# Side-chain swaps in an antibody Fv modelled against PqqD

The starting design was an antibody Fv set against one helical face of coenzyme PQQ synthesis protein D (PqqD) from Actinomycetes. All structures and effects described here were computed, and none rests on a binding measurement.

Target sequence: MRVHASPGVSAAILADGSLVLTSELTGSNYQYSSVNAAMWIALRQHGGDCDAAANMLAVVWGADPVNARADMEMWAEELCDAGLVHIGC

Starting design: VH: EVQLLESGGGLEQPGGSLRLSCVVSGFTVNEYWMNWVRQAPGKGLEWVAIILRRGGSTYHADSVKGRFTISRDDSKNTLFLQMNNLRAEDTAVYYCTTLHHSIARPETNFWGQGTLVTVSS VL: DIVMTQSPLSLPVSPGEPASISCRSTQSLVAAGGDGLDWYLQKPGQSPQLLIYLGSNRFSGVPDRFSGSGSGTYFTLKISRVEAEDFGVYYCVQTFSVPFTFGQGTKLEIK

The two are predicted to dock like this:
């Protein structure tokens, strides 16, 4: 699964570590946890490759890489439902 | 009208196999994350497996990993659970369900009636 | 794995009385639009039915005597006045992270 931000989407990391995604096209503003902020950064660092991003986060967190991939893919699908990303399979 | 109809449960011996089916109507089986959830007699609910909408990635509980496989056939609008190397602790009612709920998809809570699997020597 | 702990496990009440059930997670469930915590009721011989989703949102058709509150790691389901149809087993579930995990259940029963 490869994930790319939709046109007009911007990201900000707040002082508390949370992620805000804003769609300039829809005017929508979504706030996510610091866990999701780390996922977003990992996706950006790996060209939107969910498997690569999740594997890196699993190492950093000492977590099960299979569960990290599941969580990444579920979150990517939620972002797609909100119009914030496109998913290329 | 949404309907989820499980079938394929029954009595089996340890080490045996069963295939559960969940026929979906009222929505397309790939529109939502689909799950199997089980409940042993007199016990609580236990998540078993999920299949995601996009790409069809699957994930399973550790208790069934390597033995059970969730799948779907979009042309038949049907969810499956292939259950191999059955154990007594797999005895339960098995539900197919959307389970997951998000603000973007608030209508996505559907459950079947369940199908009983009994694994006994 | 996120462990969900319900309290109490058995709750005898008389019809017309209030009831309160708690659920605690071993990790924060904060997500967009609410917390990744849902409440279900399972009546005898029936499939589970959704009451509250994302911590505090009533599902369609659920009476307003049901309310969910809390955030992060601690959540409460309240019934302002218990009705005859409310008896059964209540479950919390987190669908925030795989594997999805349920609380042990709270049996609401006639006192």
């Amino acid at each position: 699964m490869r994930v790319h931000a939709s046109p007009g989407v911007s990201a900000a990391i707040l002082a508390d570590g949370s992620l805000v995604l804003t769609s300039e096209l829809t005017g929508s503003n979504y706030q996510y946890s610091s866990v999701n902020a780390a996922m977003w950064i990992a996706l950006r660092q790996h060209g939107g490759d969910c498997d690569a991003a999740a594997n890196m986060l699993a190492v950093v967190w000492g977590a099960d890489p299979v569960n990290a991939r599941a969580d990444m893919e579920m979150w990517a699908e939620e972002l797609c439902d909100a119009g914030l990303v496109h998913i290329g399979c | 009208e949404v309907q989820l109809l499980e079938s394929g449960g029954g009595l089996e011996q340890p080490g045996g196999s069963l295939r559960l089916s969940c026929v979906v109507s009222g929505f397309t089986v790939n529109e939502y994350w689909m799950n199997w959830v089980r409940q042993a007699p007199g016990k609580g609910l236990e998540w078993v497996a999920i299949i995601l909408r996009r790409g069809g990635s699957t994930y399973h509980a550790d208790s069934v990993k390597g033995r059970f496989t969730i799948s779907r056939d979009d042309s038949k609008n049907t969810l499956f659970l292939q259950m191999n190397n059955l154990r007594a602790e797999d005895t339960a009612v098995y539900y197919c369900t959307t389970l997951h709920h998000s603000i973007a998809r608030p209508e996505t809570n559907f459950w079947g009636q369940g199908t009983l699997v009994t694994v006994s020597s | 794995d996120i462990v969900m702990t319900q309290s109490p496990l058995s709750l005898p009440v008389s019809p017309g009385e209030p009831a309160s059930i708690s659920c605690r997670s071993t990790q924060s469930l904060v997500a967009a639009g609410g917390d990744g915590l849902d409440w279900y009721l399972q009546k005898p011989g029936q499939s589970p039915q959704l009451l509250i989703y994302l911590g505090s949102n009533r599902f369609s058709g659920v009476p307003d005597r049901f309310s969910g509150s809390g955030s992060g790691t601690y959540f409460t389901l309240k019934i302002s006045r218990v009705e005859a149809e409310d008896f059964g087993v209540y479950y919390c579930v987190q669908t925030f992270s795989v594997p999805f995990t349920f609380g042990q259940g709270t049996k609401l029963e006639i006192k």

Residues are numbered sequentially along each chain; those marked heavy or light belong to the antibody. Heavy Trp33 and Leu52 and light Val98 and Phe100 surrounded target Met74. Along the same acidic helix, heavy Ser57 and Tyr59 hydrogen-bonded to Glu73, heavy Trp33 to Glu77 and heavy His100 to Glu78, while heavy Arg53 formed salt bridges with Glu77 and Asp81. Light CDR-L3 hydrogen-bonded to target Asp71, and light Ala32 rested on target Tyr32.

## 1. Heavy G55R/light V30L

Heavy G55R/light V30L was a predicted winner for binding and became the current lead. In CDR-H2, Gly55 had made no stable contact, whereas arginine lay against target Met1 and formed salt bridges with Asp51 and Glu73. In CDR-L1, leucine packed against target Ser33, which valine had only grazed. Charge pairing plausibly helped, although neither swap was tested alone.

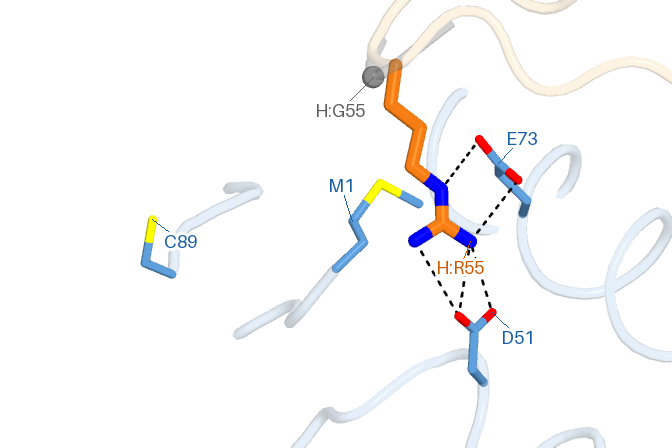
Heavy G55R near target Met1, Asp51 and Glu73, with the old side chain gray, the new one orange and target residues blue. Here and below, any dashes link polar atoms that lie close in one sampled model; the text goes by what most predictions agree on, which may be fewer bonds.

## 2. Heavy S57Q

Predicted affinity following heavy S57Q turned out lower than the current lead's. Serine had hydrogen-bonded to target Glu73, but glutamine scarcely touched it, and heavy Tyr59 also lost its bond to that carboxylate. Added CDR-L1 packing on target Tyr30 and Tyr32 apparently did not compensate.

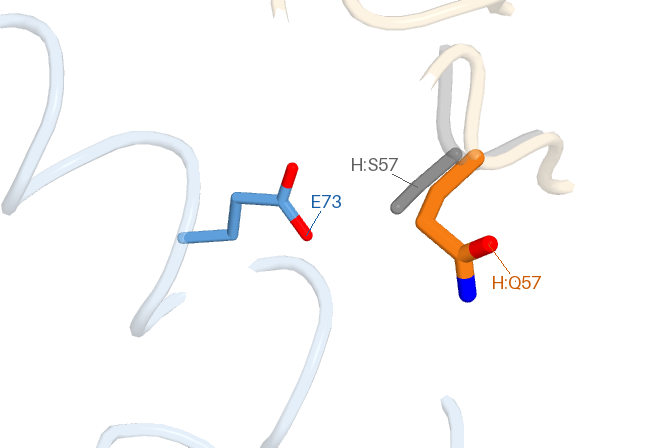
Heavy S57Q beside target Glu73.

## 3. Light V98W

With light V98W, the modelled binder underperformed the current lead. Tryptophan kept valine's packing on target Ala70 and Met74 and its backbone bond to Asp71, and added Asn67. However, heavy Tyr59 left target Val66 and light Leu30 left Ser33, suggesting that the bulky ring disturbed the wider fit.

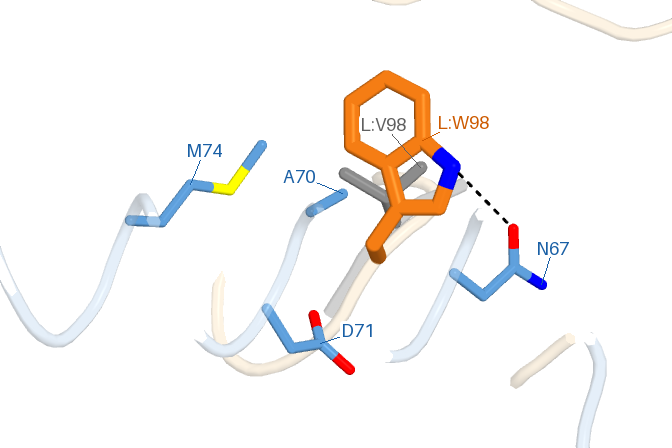
Light V98W among target Asn67, Ala70, Asp71 and Met74.

## 4. Heavy W33H/R54W

Heavy W33H/R54W weakened predicted affinity. In CDR-H1, histidine only brushed target Met74 and Glu77, giving up tryptophan's packing and its hydrogen bond to Glu77. Heavy Trp54 extended arginine's packing on Glu77 and Ile87 to Met1 and Ala76, but lost the backbone bond to Glu77 and removed a positive charge from an acidic site. Either swap could have been responsible.

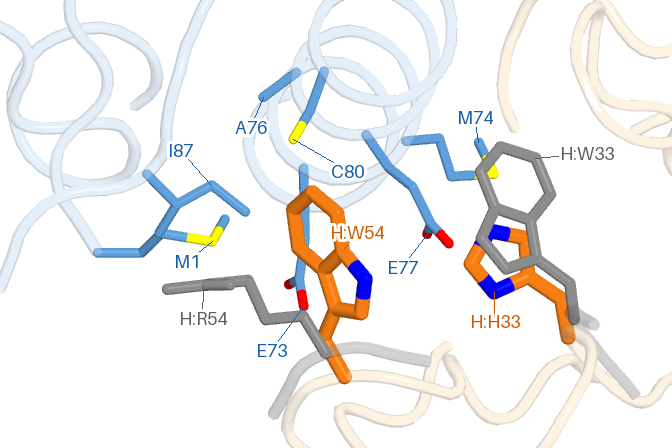
Heavy W33H/R54W with target Met1, Met74, Ala76, Glu77 and Ile87.

## 5. Heavy I103V

For heavy I103V, computed binding was essentially flat, and the swap was not kept. This CDR-H3 isoleucine had only skimmed target Tyr30 and Tyr32, so shortening it probably cost little. Elsewhere, heavy Ser102 gained a hydrogen bond to target Glu78, while light Leu30 slipped off Ser33.

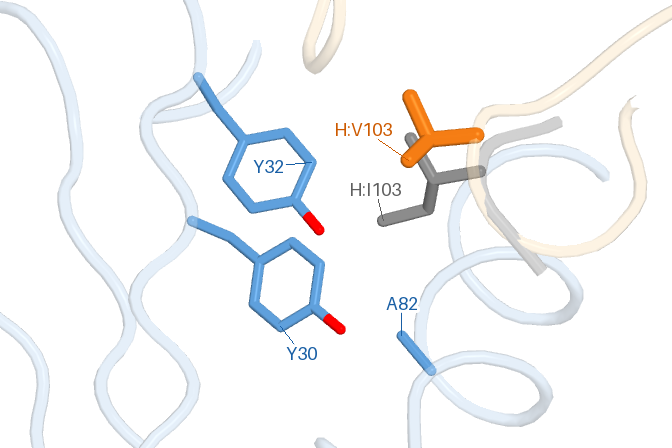
Heavy I103V near target Tyr30 and Tyr32.

## 6. Heavy Y59K/H100K

Heavy Y59K/H100K was a predicted loser against the current lead. Lys59 exchanged tyrosine's packing on target Val66 and Ala70 and its bond to Glu73 for a hydrogen bond to Asn67. Lys100 lay against Met74, whereas His100 had no stable contact in the lead. Neither lysine found an acidic partner, and heavy Arg53 lost its salt bridge to Glu77.

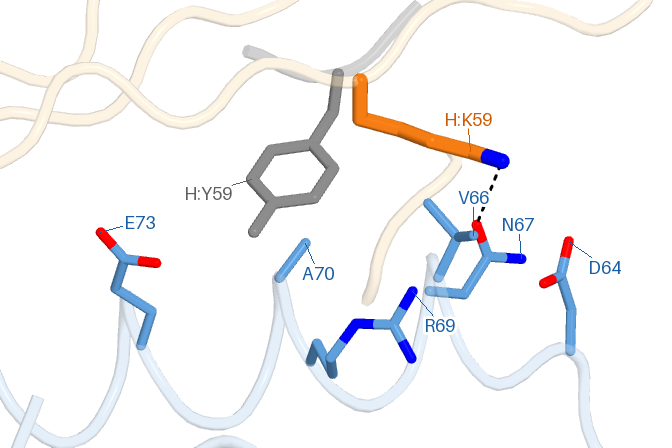
Heavy Y59K near target Val66, Asn67, Ala70 and Glu73.

## 7. Heavy Y59H

Modelled affinity after heavy Y59H came out lower. Histidine retained tyrosine's contact with target Ala70 but not those with Val66 or Glu73, and light Val98 also left Ala70. A polar ring may have suited this partly nonpolar patch poorly.

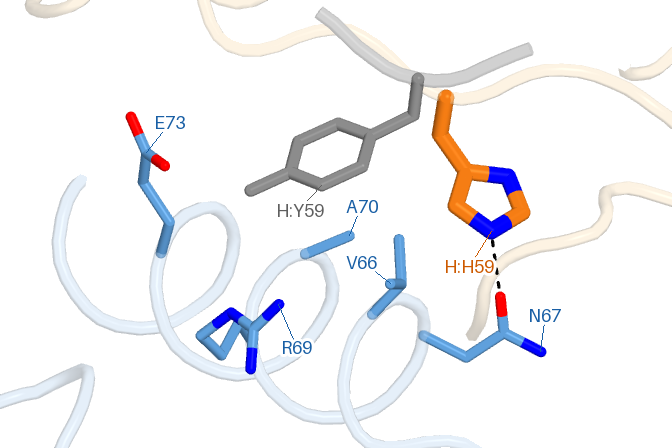
Heavy Y59H near target Val66, Ala70 and Glu73.

## 8. Heavy H100I

The heavy H100I design was predicted to perform like the current lead, which was retained. Unlike histidine, isoleucine packed against target Met74, and heavy Ile50 joined it. Light Val98 left Met74 and light Leu30 left Ser33, so nonpolar contact seemed to have been redistributed with little net gain.

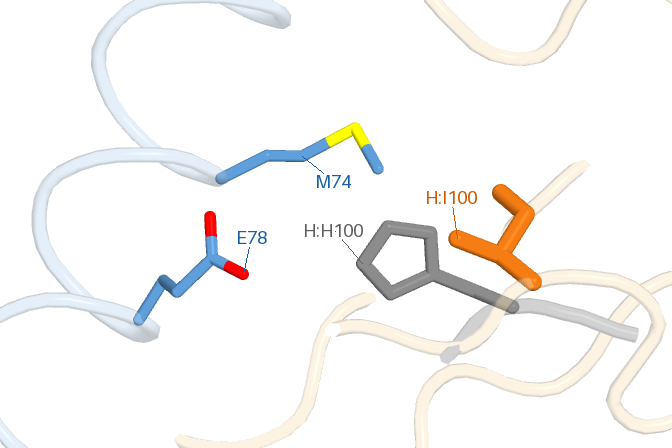
Heavy H100I beside target Met74 and Glu78.

## 9. Heavy R55G/H100R

Heavy R55G/H100R reduced expected affinity. Restoring glycine removed the packing on target Met1 and the salt bridges to Asp51 and Glu73. Arg100 paired with target Glu78, where histidine had been disengaged, and heavy Ser102 bonded to Asp81. Positive charge appeared more useful at heavy position 55, though the paired swaps left this uncertain.

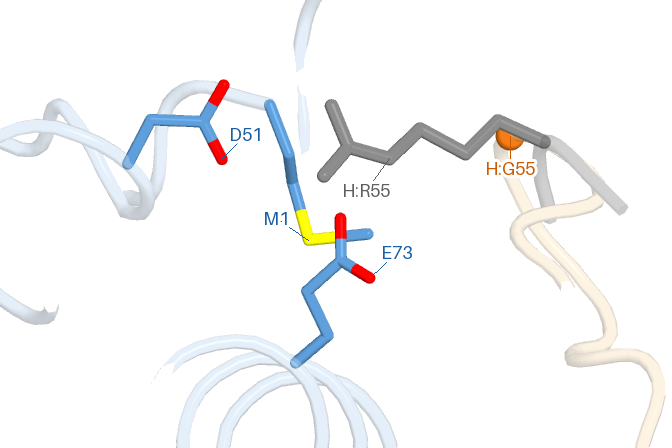
Heavy R55G with target Met1, Asp51 and Glu73.

## 10. Heavy S57K/I103E

With heavy S57K/I103E, computed binding was sharply down. Lysine replaced serine's hydrogen bond to target Glu73 with packing and a salt bridge, but heavy Arg55 lost Asp51 and heavy Arg54 lost its backbone bond to Glu77. Glu103 gave up isoleucine's faint contacts and added negative charge against an acidic target. Heavy Asp62 also approached target Asp64, a potentially repulsive pairing.

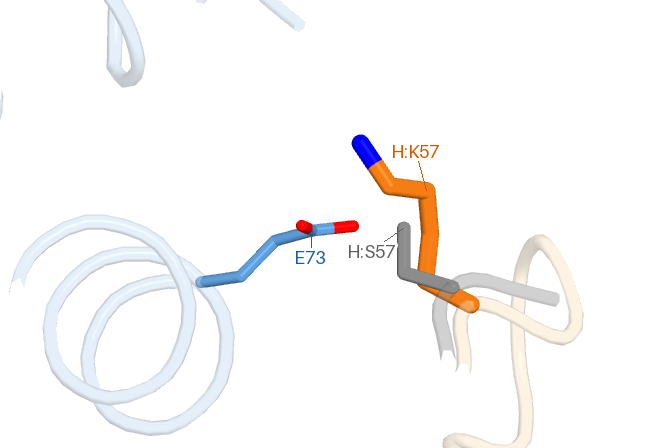
Heavy S57K beside target Glu73.

## 11. Heavy R55S/light F100Y

Heavy R55S/light F100Y counted as a predicted loss for binding. Serine hydrogen-bonded to target Glu77 but abandoned arginine's partners, Met1, Asp51 and Glu73. Heavy Arg53 also lost its salt bridge to Glu77, and heavy Arg54 left Ile87. Light Tyr100 packed on Met74 as phenylalanine had, making the arginine's removal the likelier cause.

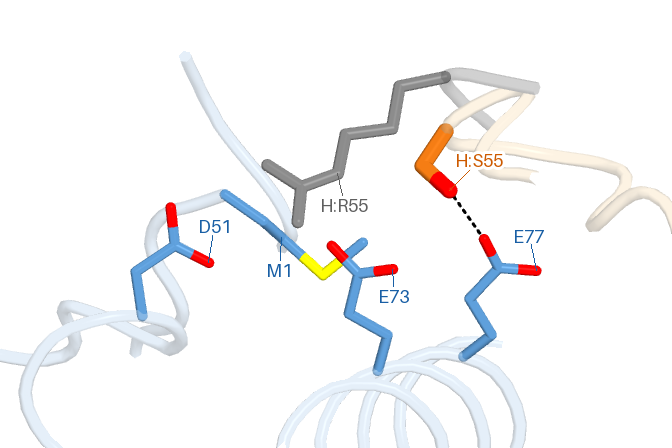
Heavy R55S with target Met1, Asp51, Glu73 and Glu77.

## 12. Heavy W33L

Predicted affinity following heavy W33L was about unchanged, and the current lead stood. Leucine kept the packing on target Met74 while losing tryptophan's contact with Glu78 and hydrogen bond to Glu77. Nonpolar contact with the methionine therefore seemed to be this position's main contribution.

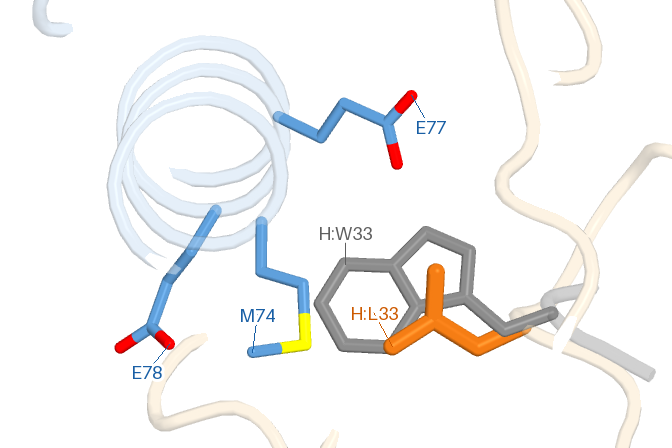
Heavy W33L with target Met74, Glu77 and Glu78.

## 13. Heavy L52I/light F96Y

With heavy L52I/light F96Y, the modelled binder fell far short of the current lead. Isoleucine packed on target Glu73 and Met74 just as leucine had. Light Phe96 had grazed Asp71, whereas tyrosine hydrogen-bonded to target Ser33 and Asn36, and heavy Lys65 gained a salt bridge to Asp64. These contacts did not explain the drop.

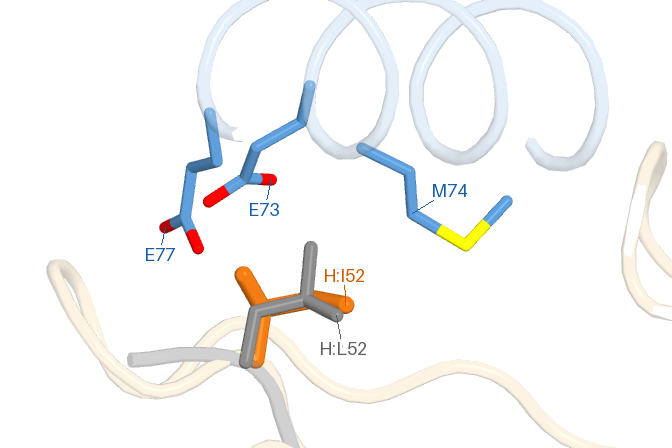
Heavy L52I with target Glu73, Met74 and Glu77.

## 14. Heavy A104F

Heavy A104F improved predicted affinity and was carried into the current lead. This CDR-H3 alanine had touched only target Asp81, while phenylalanine also packed against Tyr30, Glu78 and Ala82. The ring probably filled unused space between the helix and the neighboring strand.

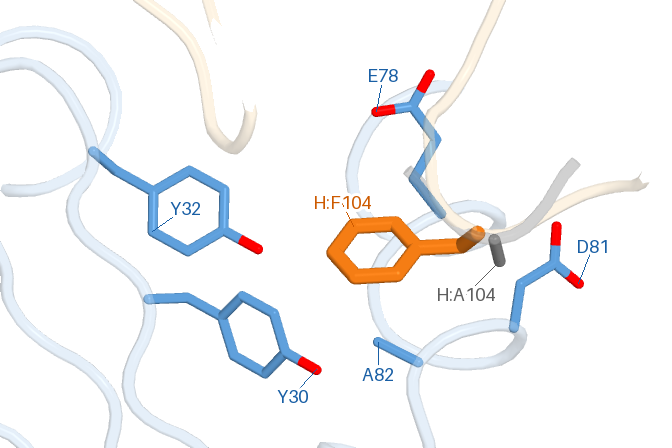
Heavy A104F among target Tyr30, Glu78, Asp81 and Ala82.

## 15. Heavy Y59V/E107Y

For heavy Y59V/E107Y, computed binding was up, and this design became the current lead. Valine lost tyrosine's bond to target Glu73 and only brushed Val66, Asn67 and Ala70. Heavy Leu52 gained Ala70, while light Val98 shifted from Ala70 and Met74 to Asn67. Heavy position 107 made no stable contact before or after. The contacts offered no clear explanation, although removing a negative charge may have eased repulsion from the target.

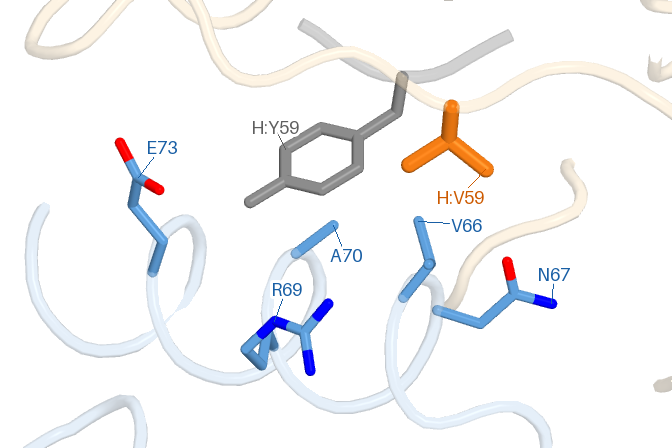
Heavy Y59V near target Val66, Asn67, Ala70 and Glu73.

## 16. Heavy F104H/light V98T

Heavy F104H/light V98T was predicted to be roughly neutral and was not adopted. Histidine kept phenylalanine's packing on target Asp81 and Ala82 but lost Tyr30 and Glu78. Threonine retained valine's backbone bond to Asp71, added a side-chain bond there, and traded packing on Asn67 for a backbone bond. These polar gains may have offset the lost packing.

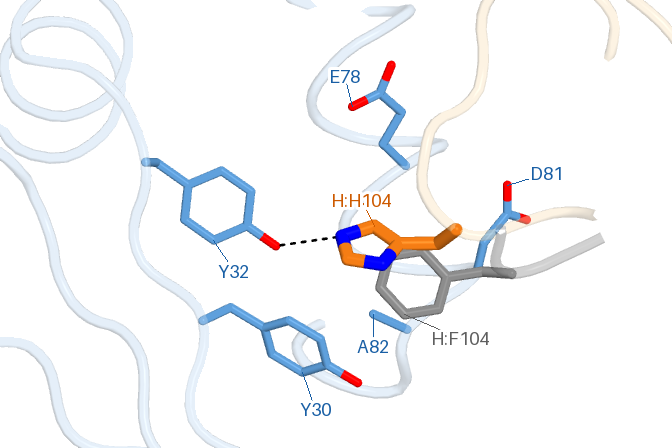
Heavy F104H with target Tyr30, Glu78, Asp81 and Ala82.

## 17. Heavy R54S/S57R

Modelled affinity after heavy R54S/S57R stayed about level, leaving the current lead in place. Ser54 exchanged arginine's packing on target Ile87 for a hydrogen bond to Glu77. Arg57 replaced serine's bond to Glu73 with salt bridges to Asp51 and Glu73, which heavy Arg55 then lost. It also packed on Ala70 and the like-charged Arg69. One arginine had apparently just taken over from another.

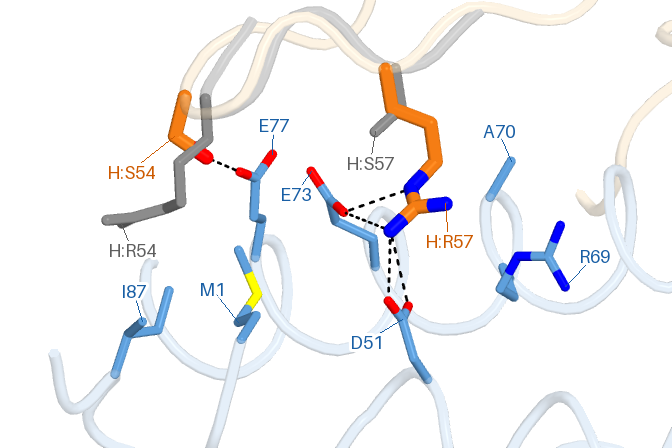
Heavy R54S/S57R with target Asp51, Arg69, Glu73, Glu77 and Ile87.

## The final design and what the target favors

Design 15 was the best overall, carrying heavy G55R/Y59V/A104F/E107Y and light V30L. It was predicted to bind far better than the starting design, with a confidently modelled interface.

Final design: VH: EVQLLESGGGLEQPGGSLRLSCVVSGFTVNEYWMNWVRQAPGKGLEWVAIILRRRGSTVHADSVKGRFTISRDDSKNTLFLQMNNLRAEDTAVYYCTTLHHSIFRPYTNFWGQGTLVTVSS VL: DIVMTQSPLSLPVSPGEPASISCRSTQSLLAAGGDGLDWYLQKPGQSPQLLIYLGSNRFSGVPDRFSGSGSGTYFTLKISRVEAEDFGVYYCVQTFSVPFTFGQGTKLEIK

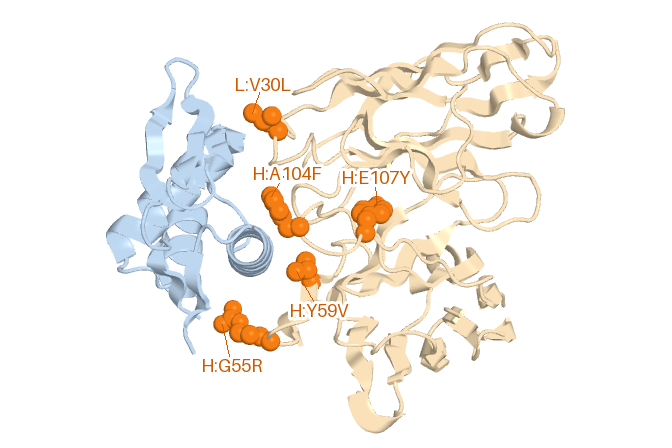
The final complex, with the target pale blue, the binder pale orange and side chains that differ from the start as orange spheres.

The predictions favored a nonpolar cluster around target Met74, supplied by heavy Trp33 (or leucine), heavy Leu52 and light Phe100, with arginines placed against the surrounding acids. Heavy Arg53 served Glu77 and Asp81, and heavy Arg55 served Asp51 and Glu73. A ring at heavy 104 suited the patch formed by target Tyr30, Glu78, Asp81 and Ala82, and phenylalanine there gave the only gain traced to a single swap. Compact residues suited heavy 57, where serine bonded to Glu73, and light 98, whose backbone held Asp71. Heavy Tyr59 could give way to valine, at least alongside E107Y.

The predictions argued against tryptophan at light 98, glutamine at heavy 57 and histidine at heavy 59. Less directly, they disfavored added negative charge, lysines without acidic partners and leaving target Asp51 unpaired. Heavy L52I/light F96Y was also a pairing to avoid, despite its added polar contacts.